User: The target is a RES domain-containing protein from Bacteroidota.

Target sequence: MLVYRIVKLKTRTTDLSGMGAFLSGGRWNNEGTYALYTSENPSLALLEILVHTDLTELPPRMFIITVEIDEKAKMLEIKDDELPKNWRIPENMILKEKGDQIFRENKFLGIKCRSAVMPAEYNYILNPHYPDFHKHVKVVKVEALEVDDRLMK

Starting minibinder: MSKKKLKKYQRDLELYLKAKGIKMSKEDIYSKGFAKALKKVIEKNPNLDKQDHFDLFFEFLEKQ

A model of the two together, with the target as the first chain:
């Protein structure tokens, strides 16, 4: 299956370490947990950046990386009834603790969950410490993305 | 940049150093000189992420 991630530097296009989330946390992890955030569509990956970035700080050029996930790898799908009532709020500690626990148990390559920004679509949060991660997860394409100036207005 | 934001960067620098296996004392991490240098890297590169700020900061130090 193919998933998508956008990075701000060409040197990051081969970086699948999850260090960004390790340093800053994410919806599904606290600081100190490695996690690699990907989206089911390139447009969703861009939308996720736009909602978390001051548009004056958005680089004019970014890079879309297409990541192939081995179909044999197990993903844990978070069902709707497993989500807390206000799961879409920023900084939901219940989600962060749940993600940390799932990755600590290390039984799955990652989490399939609805996007809080676009709930009709899914994000895939990957565990870089999953056994043989680099056999299951490969960068298969890199494309430059010039940000449309109308997004800056 | 605010003092609060810079303090958070310094705490996260401790995490970065741990992840890279780099030993550095807290006295150095929170020193005025390192704080000033780190602040300059961040302010010169407002469109980059925290990981890149730390990479640039240490690339500069390694070349000194």
């Amino acid at each position: 299956m193919l998933v998508y991630r956008i990075v701000k530097l060409k040197t990051r296009t081969t970086d699948l370490s999850g260090m960004g989330a390790f340093l800053s946390g994410g919806r599904w992890n606290n600081e100190g947990t490695y996690a690699l955030y990907t989206s089911e569509n390139p447009s969703l990956a861009l939308l996720e950046i736009l909602v978390h970035t001051d548009l004056t700080e958005l680089p004019p050029r970014m890079f879309i990386i297409t990541v192939e996930i081995d179909e044999k790898a197990k993903m844990l799908e978070i069902k709707d009834d497993e989500l807390p009532k206000n799961w879409r709020i920023p900084e939901n500690m219940i989600l962060k603790e749940k993600g940390d626990q799932i990755f600590r148990e290390n039984k799955f390559l990652g989490i399939k969950c609805r996007s809080a920004v676009m709930p009709a679509e899914y994000n895939y949060i990957l565990n870089p410490h999953y056994p043989d991660f680099h056999k299951h997860v490969k960068v298969v394409k890199v494309e430059a993305l010039e940000v449309d100036d109308r997004l800056m207005k | 940049m605010s003092k609060k934001k810079l303090k958070k960067y310094q705490r996260d620098l401790e995490l970065y150093l741990k992840a890279k296996g780099i030993k550095m004392s807290k006295e150095d991490i929170y020193s005025k000189g390192f704080a000033k240098a780190l602040k300059k890297v961040i302010e010169k590169n407002p469109n980059l992420d925290k990981q890149d700020h730390f990479d640039l900061f240490f690339e500069f130090l390694e070349k000194q």

Every structure and binding effect here is computed rather than measured.

Does p.Gln51Leu in the binder raise, lower or preserve binding?

Reply: It lowers predicted binding. Gln51, in the binder's fourth helix, rests against target Arg12, Met19 and Leu23 and hydrogen-bonds to target Asp15. Leucine still meets Arg12 and Met19, but loses Leu23 and has no polar group for the hydrogen bond. Binder Tyr16 and Ala19 also part from target Leu23 and Phe22, respectively. The starting sequence remains the working design.

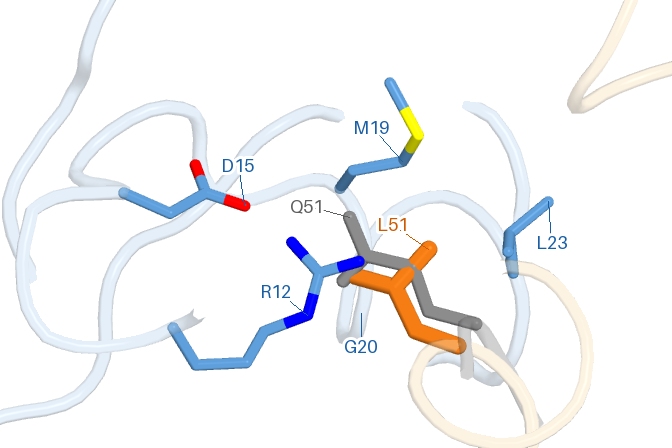
The p.Gln51Leu site, with the old side chain gray, the new one orange, and target residues including Arg12, Asp15, Met19 and Leu23 blue. Here and below, any dashes link polar atoms that lie close in one sampled model; the text goes by what most predictions agree on, which may be fewer bonds.

User: Is p.Asp49Gln tolerated without loss of affinity?

Reply: No, predicted affinity falls sharply. Asp49, in a binder loop, forms a salt bridge with target Lys8, and with glutamine there the binder cannot be placed reliably. Glutamine is polar but neutral, which suggests that the negative charge matters.

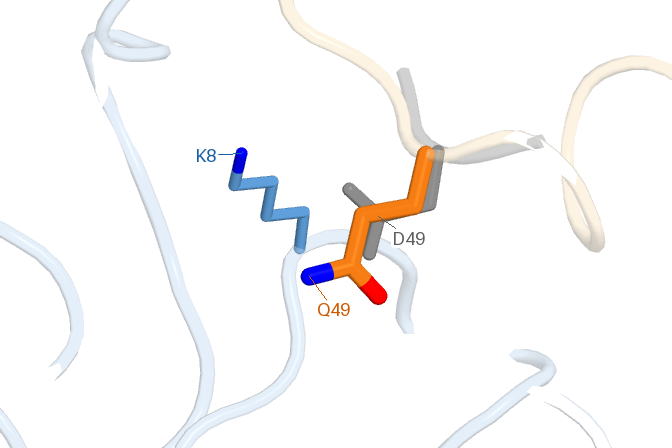
The p.Asp49Gln site beside target Lys8.

User: Does p.Leu48Phe/p.Asp55Asn render the binder less effective?

Reply: Yes, it is predicted to be far less effective. Binder loop residue Leu48 touches target Leu9, while Asp55 in the fourth helix pairs with target Arg12. The mutant has no dependable bound structure. Added bulk or lost charge could be responsible, and the two are not separated here.

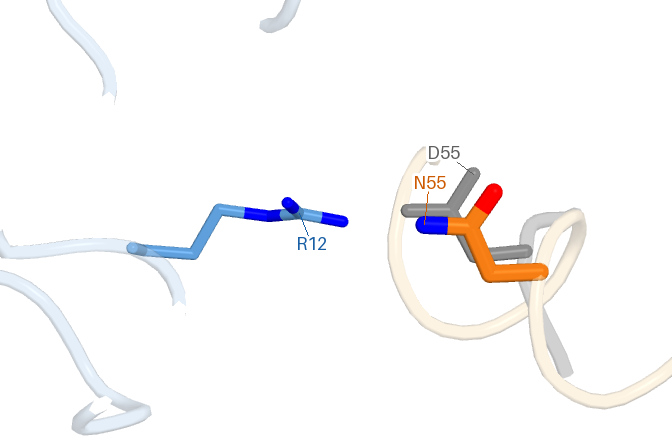
The p.Asp55Asn mutation near target Arg12, overlaid on the earlier design's pose.

User: Real talk, is p.Asn47Tyr/p.Phe58Met bad news for binding?

Reply: No, good news: predicted binding rises, and this becomes the working design. Binder loop residue Asn47 touches only target Pro59, whereas tyrosine spreads across target Glu57, Leu58 and Pro59. Binder position 58, in the fourth helix, has no consistent target contact before or after, and binder Tyr16 loses target Met19. The broad ring covering more of the target loop is a plausible cause, though neither mutation is tested alone.

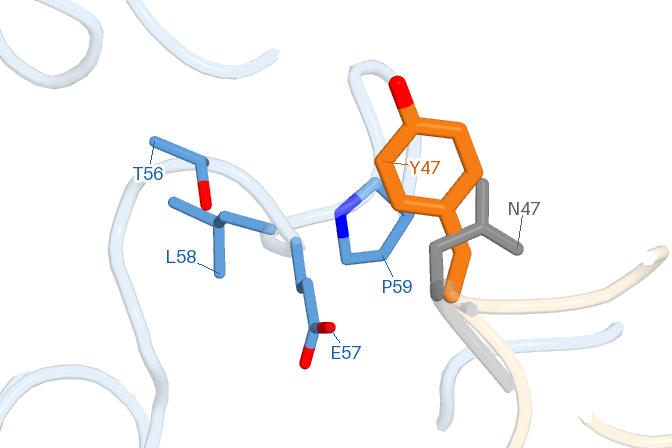
The p.Asn47Tyr site with target Thr56, Glu57, Leu58 and Pro59.

User: Does p.Gln51Arg raise, lower or preserve binding?

Reply: It lowers predicted binding greatly, so the working design keeps Gln51. Arginine trades the hydrogen bond to target Asp15 for a salt bridge, but brings a positive charge close to target Arg12 and loses target Leu23. Binder Tyr16 regains target Met19. The repulsion and poorer fit probably outweigh those gains, so a new salt bridge has to be judged together with its neighbors.

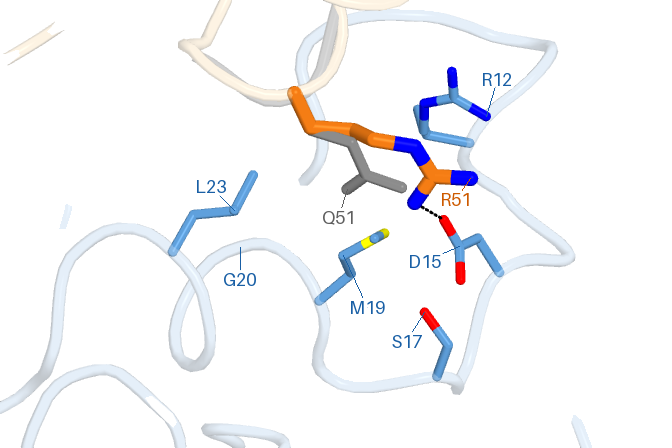
The p.Gln51Arg site among target Arg12, Asp15, Met19 and Leu23.

User: Is p.Gln51Leu tolerated in the current working design?

Reply: No, the computed loss of affinity is large. This time leucine leaves the binder without a reliable placement. As before, it cannot reproduce glutamine's hydrogen bond to target Asp15, which may explain why it does poorly in both backgrounds.

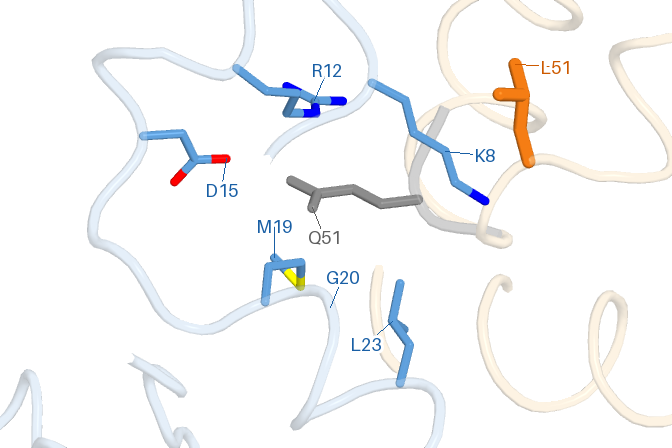
The p.Gln51Leu mutation laid onto the earlier pose, near target Arg12, Asp15, Met19 and Leu23.

User: Does p.Gln51Val make the binder less effective?

Reply: Yes, much less effective in the prediction, and no clear binding arrangement emerges. Valine is short, branched and nonpolar. Taken with leucine and arginine, it suggests that this site prefers a neutral side chain able to reach and hydrogen-bond to target Asp15 while lying beside target Arg12.

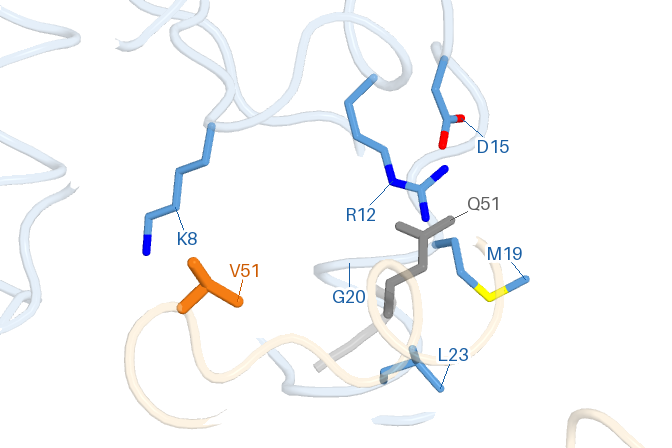
The p.Gln51Val mutation superimposed on the earlier pose, with target Arg12, Asp15, Met19 and Leu23.

User: Is p.Ala19Met/p.Asp49Tyr bad news for binding?

Reply: Yes, predicted binding suffers badly. Ala19, in the binder's first helix, sits against target Met19 and Phe22, where a longer side chain might crowd. Tyrosine at binder position 49 removes the charge that pairs with target Lys8. The mutant's position is uncertain, but losing Asp49 is already costly alone, so this says little about position 19.

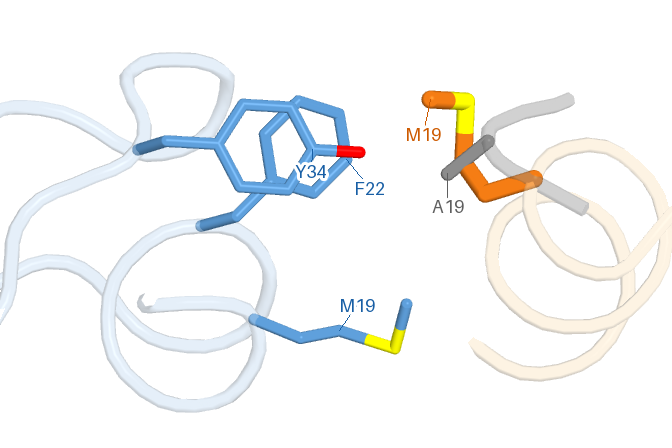
The p.Ala19Met site with target Met19, Phe22 and Tyr34.

User: Does p.Leu15Trp/p.Asp52Met raise, lower or preserve binding?

Reply: It lowers modelled binding steeply. In the working design, Leu15 in the first helix touches target Phe22, and Asp52 in the fourth touches target Leu9 and forms a salt bridge with target Arg12. The mutant gives no trustworthy complex. Tryptophan may be too large, and methionine cannot keep the charge pair, so either could contribute.

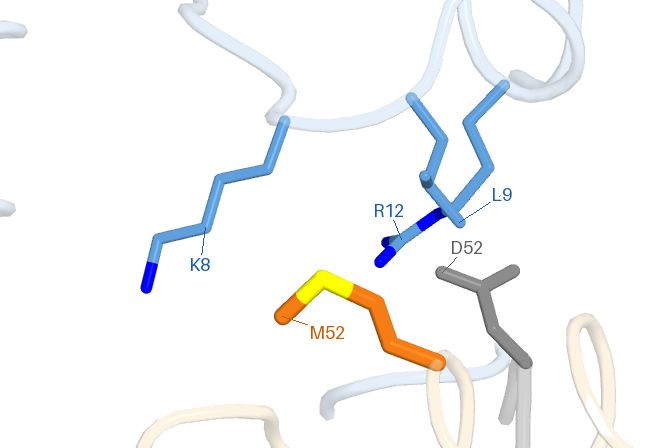
The p.Asp52Met site with target Lys8, Leu9 and Arg12.

User: Is p.Leu15Ser/p.Lys50Met tolerated without loss of affinity?

Reply: No, predicted affinity drops. The small, polar serine only grazes target Phe22 and Leu23, giving up leucine's nonpolar packing on Phe22. In the binder's fourth helix, Met50 settles against target Leu23, which lysine merely brushes. Binder Gln51 gains a hydrogen bond to target Arg12, but binder Asp55 loses its salt bridge there, and binder Tyr47 loses target Leu58. The losses appear to outweigh the gains, and the working design stays as it is.

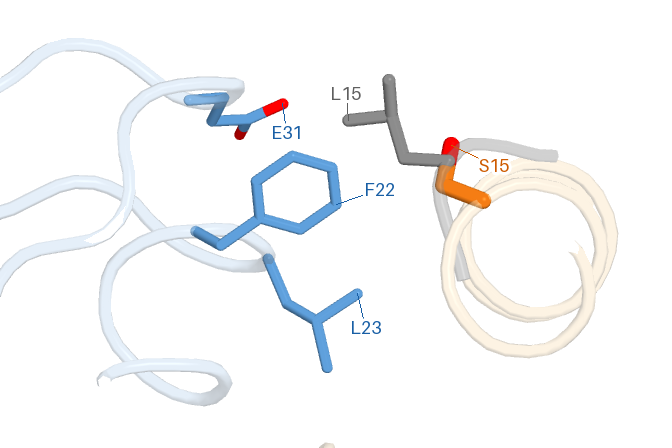
The p.Leu15Ser site with target Phe22, Leu23 and Glu31.

User: Does p.Leu15Phe/p.Tyr16Arg render the binder less effective?

Reply: Yes, it is expected to bind far less well. These neighbors in the binder's first helix cover target Phe22 and Leu23, respectively. A stiffer ring at 15 or a charge at 16 could disturb that nonpolar patch, but the mutant's placement is too uncertain to tell which.

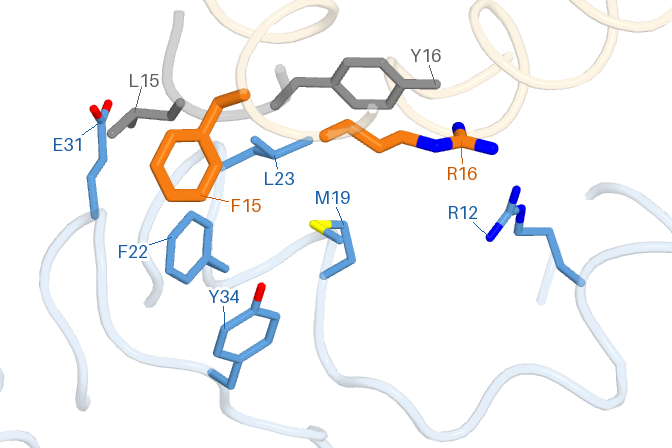
The p.Leu15Phe/p.Tyr16Arg sites with target residues including Met19, Phe22 and Leu23.

User: Frankly, is p.Asp49Ile/p.Asp52Arg bad news?

Reply: Yes, computed binding suffers heavily, with no well-defined complex. The two binder aspartates pair with target Lys8 and Arg12. Isoleucine removes one negative charge and arginine reverses the other, likely a poor match for this positive patch.

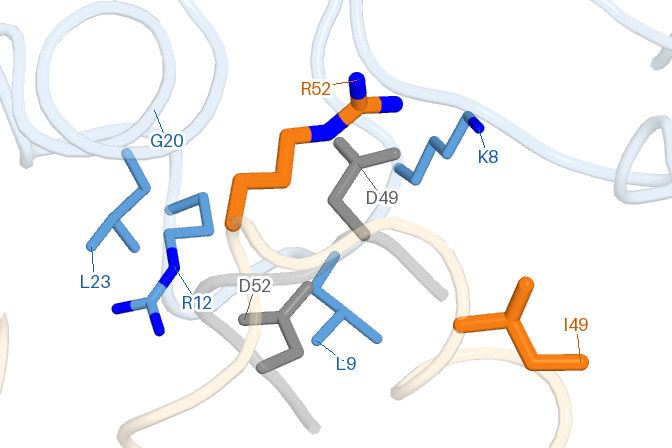
The p.Asp49Ile/p.Asp52Arg mutations overlaid on the earlier pose, near target Lys8, Leu9 and Arg12.

User: Does p.Lys50Gln/p.Gln51Arg raise, lower or preserve binding?

Reply: It lowers predicted binding by a wide margin, and the bound arrangement is unresolved. Binder Lys50 only skims target Leu23 and Ser24, whereas Gln51 is central to the interface. Arginine at 51 is already harmful alone, and removing the positive charge next door does not rescue it.

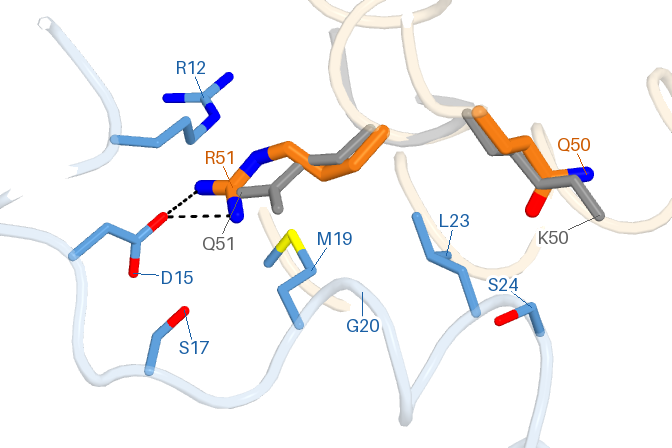
The p.Lys50Gln/p.Gln51Arg sites with target Arg12, Asp15, Met19, Leu23 and Ser24.

User: Is p.Tyr16Phe/p.Leu48Glu tolerated without loss of affinity?

Reply: No, much of the predicted affinity is lost. Binder Tyr16 lies against target Leu23, and binder Leu48 against target Leu9. Phenylalanine keeps the ring, while glutamate puts a charge at a nonpolar contact. That makes glutamate the likelier cause, but there is no reliable complex or single mutant to confirm it.

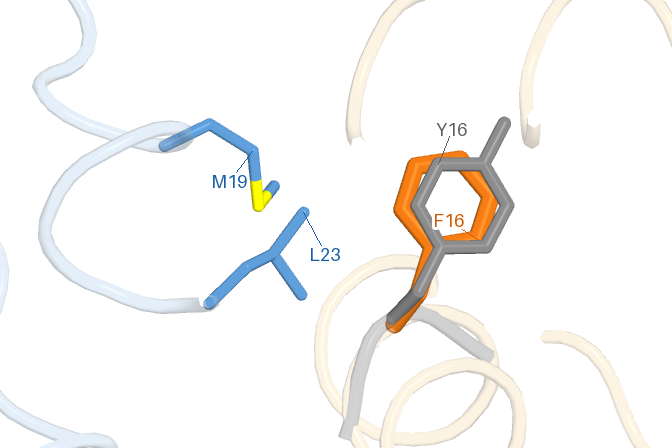
The p.Tyr16Phe site with target Met19 and Leu23.

User: Does p.Met24Ile make the binder less effective?

Reply: No, it is predicted to be more effective, and it becomes the working design. This binder loop position has no consistent target contact with either side chain. Elsewhere, binder Tyr16 regains target Met19, binder Leu48 gains target Lys8, and binder Ala19 loses target Phe22. Binder Asp49 leaves target Lys8 to pair with target Arg12. An indirect effect on the binder's shape is possible, but the contacts do not clearly explain the gain.

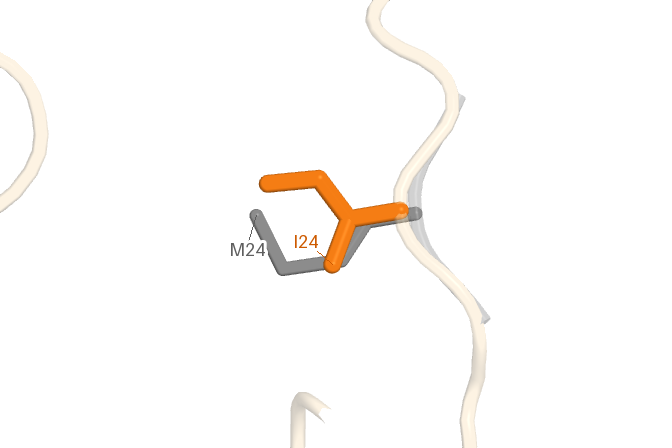
The p.Met24Ile site, with the old binder laid onto the new pose and no target residue close enough to draw.

User: Is p.Lys50Leu/p.Asp52Thr bad news for binding?

Reply: Yes, modelled binding suffers greatly, and the mutant has no convincing placement. In the working design, Lys50 now rests on target Leu23, and Asp52 still meets target Leu9 and Arg12. Threonine, like methionine and arginine before it, gives up the salt bridge. This points to a need for the acid, although each replacement comes with a second mutation.

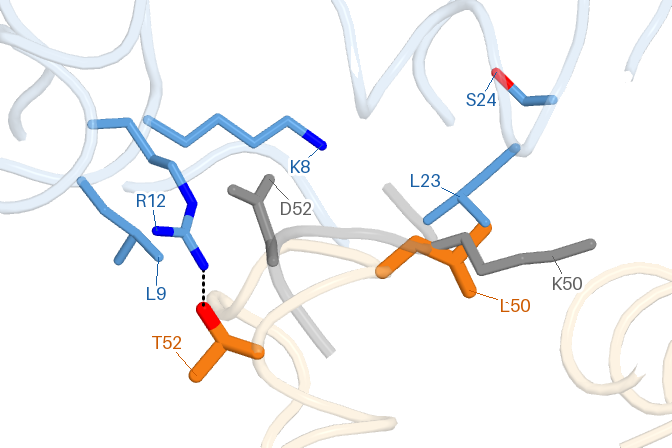
The p.Lys50Leu/p.Asp52Thr sites with target Lys8, Leu9, Arg12, Leu23 and Ser24.

User: Does p.Asp12Ser/p.Pro46Ala raise, lower or preserve binding?

Reply: It raises predicted binding, and both mutations join the working design. Asp12, in the binder's first helix, sits near the similarly charged target Glu31. Serine removes that pairing and hydrogen-bonds to the backbone of target Leu23. In the binder loop, Ala46 touches target Glu57 as proline does.

Binder Ala19 returns to target Phe22 and binder Asp49 to target Lys8. Meanwhile, the binder's own Lys8 loses its salt bridge with target Glu31, and binder Tyr16 and Lys20 leave target Met19. Swapping repulsion for a hydrogen bond is a reasonable explanation, but neither mutation is isolated.

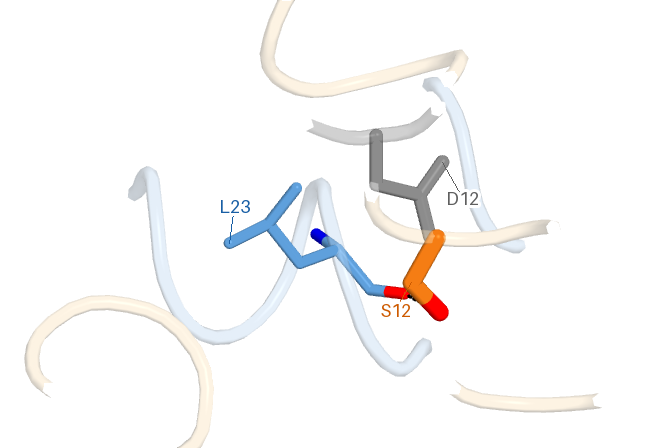
The p.Asp12Ser site beside target Leu23.

User: Which design is best overall?

Reply: The one carrying p.Asp12Ser/p.Met24Ile/p.Pro46Ala/p.Asn47Tyr/p.Phe58Met. It is predicted to bind far better than the start, and its interface is modelled with confidence.

Final sequence: MSKKKLKKYQRSLELYLKAKGIKISKEDIYSKGFAKALKKVIEKNAYLDKQDHFDLFMEFLEKQ

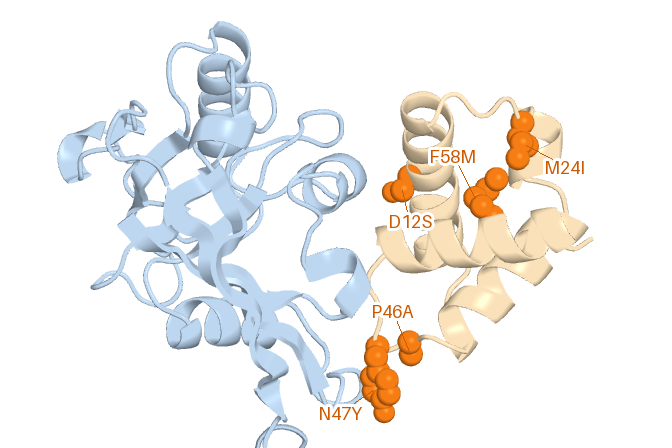
The whole final complex, with the target pale blue, the binder pale orange and the side chains that differ from the start as orange spheres.

User: What does this target want from a binder?

Reply: The predictions favor acidic side chains facing the target's positive patch: binder Asp49 at target Lys8, and binder Asp52 and Asp55 at target Arg12. Among them belongs a neutral, polar Gln51 that hydrogen-bonds to target Asp15. The evidence is strongest for positions 49 and 51, where single mutations are costly.

Around that center, they favor nonpolar packing, with binder Leu15 and Ala19 on target Phe22, binder Tyr16 and Phe54 on target Leu23, and binder Leu48 on target Leu9. The best design also lays an aromatic Tyr47 across target Glu57 to Pro59, with a backbone hydrogen bond to target Lys8, and offers a small, neutral Ser12 to the backbone of target Leu23, though both arrive in paired mutations. Binder Ile24 is favored despite lacking a steady target contact.

The predictions argue against removing or reversing the charges at binder positions 49, 52 and 55, and against a nonpolar or positive residue at 51. More tentatively, since the evidence comes from pairs, they disfavor extra bulk at 15, 19 or 48, a small polar residue at 15, and a charge at 16 or 48.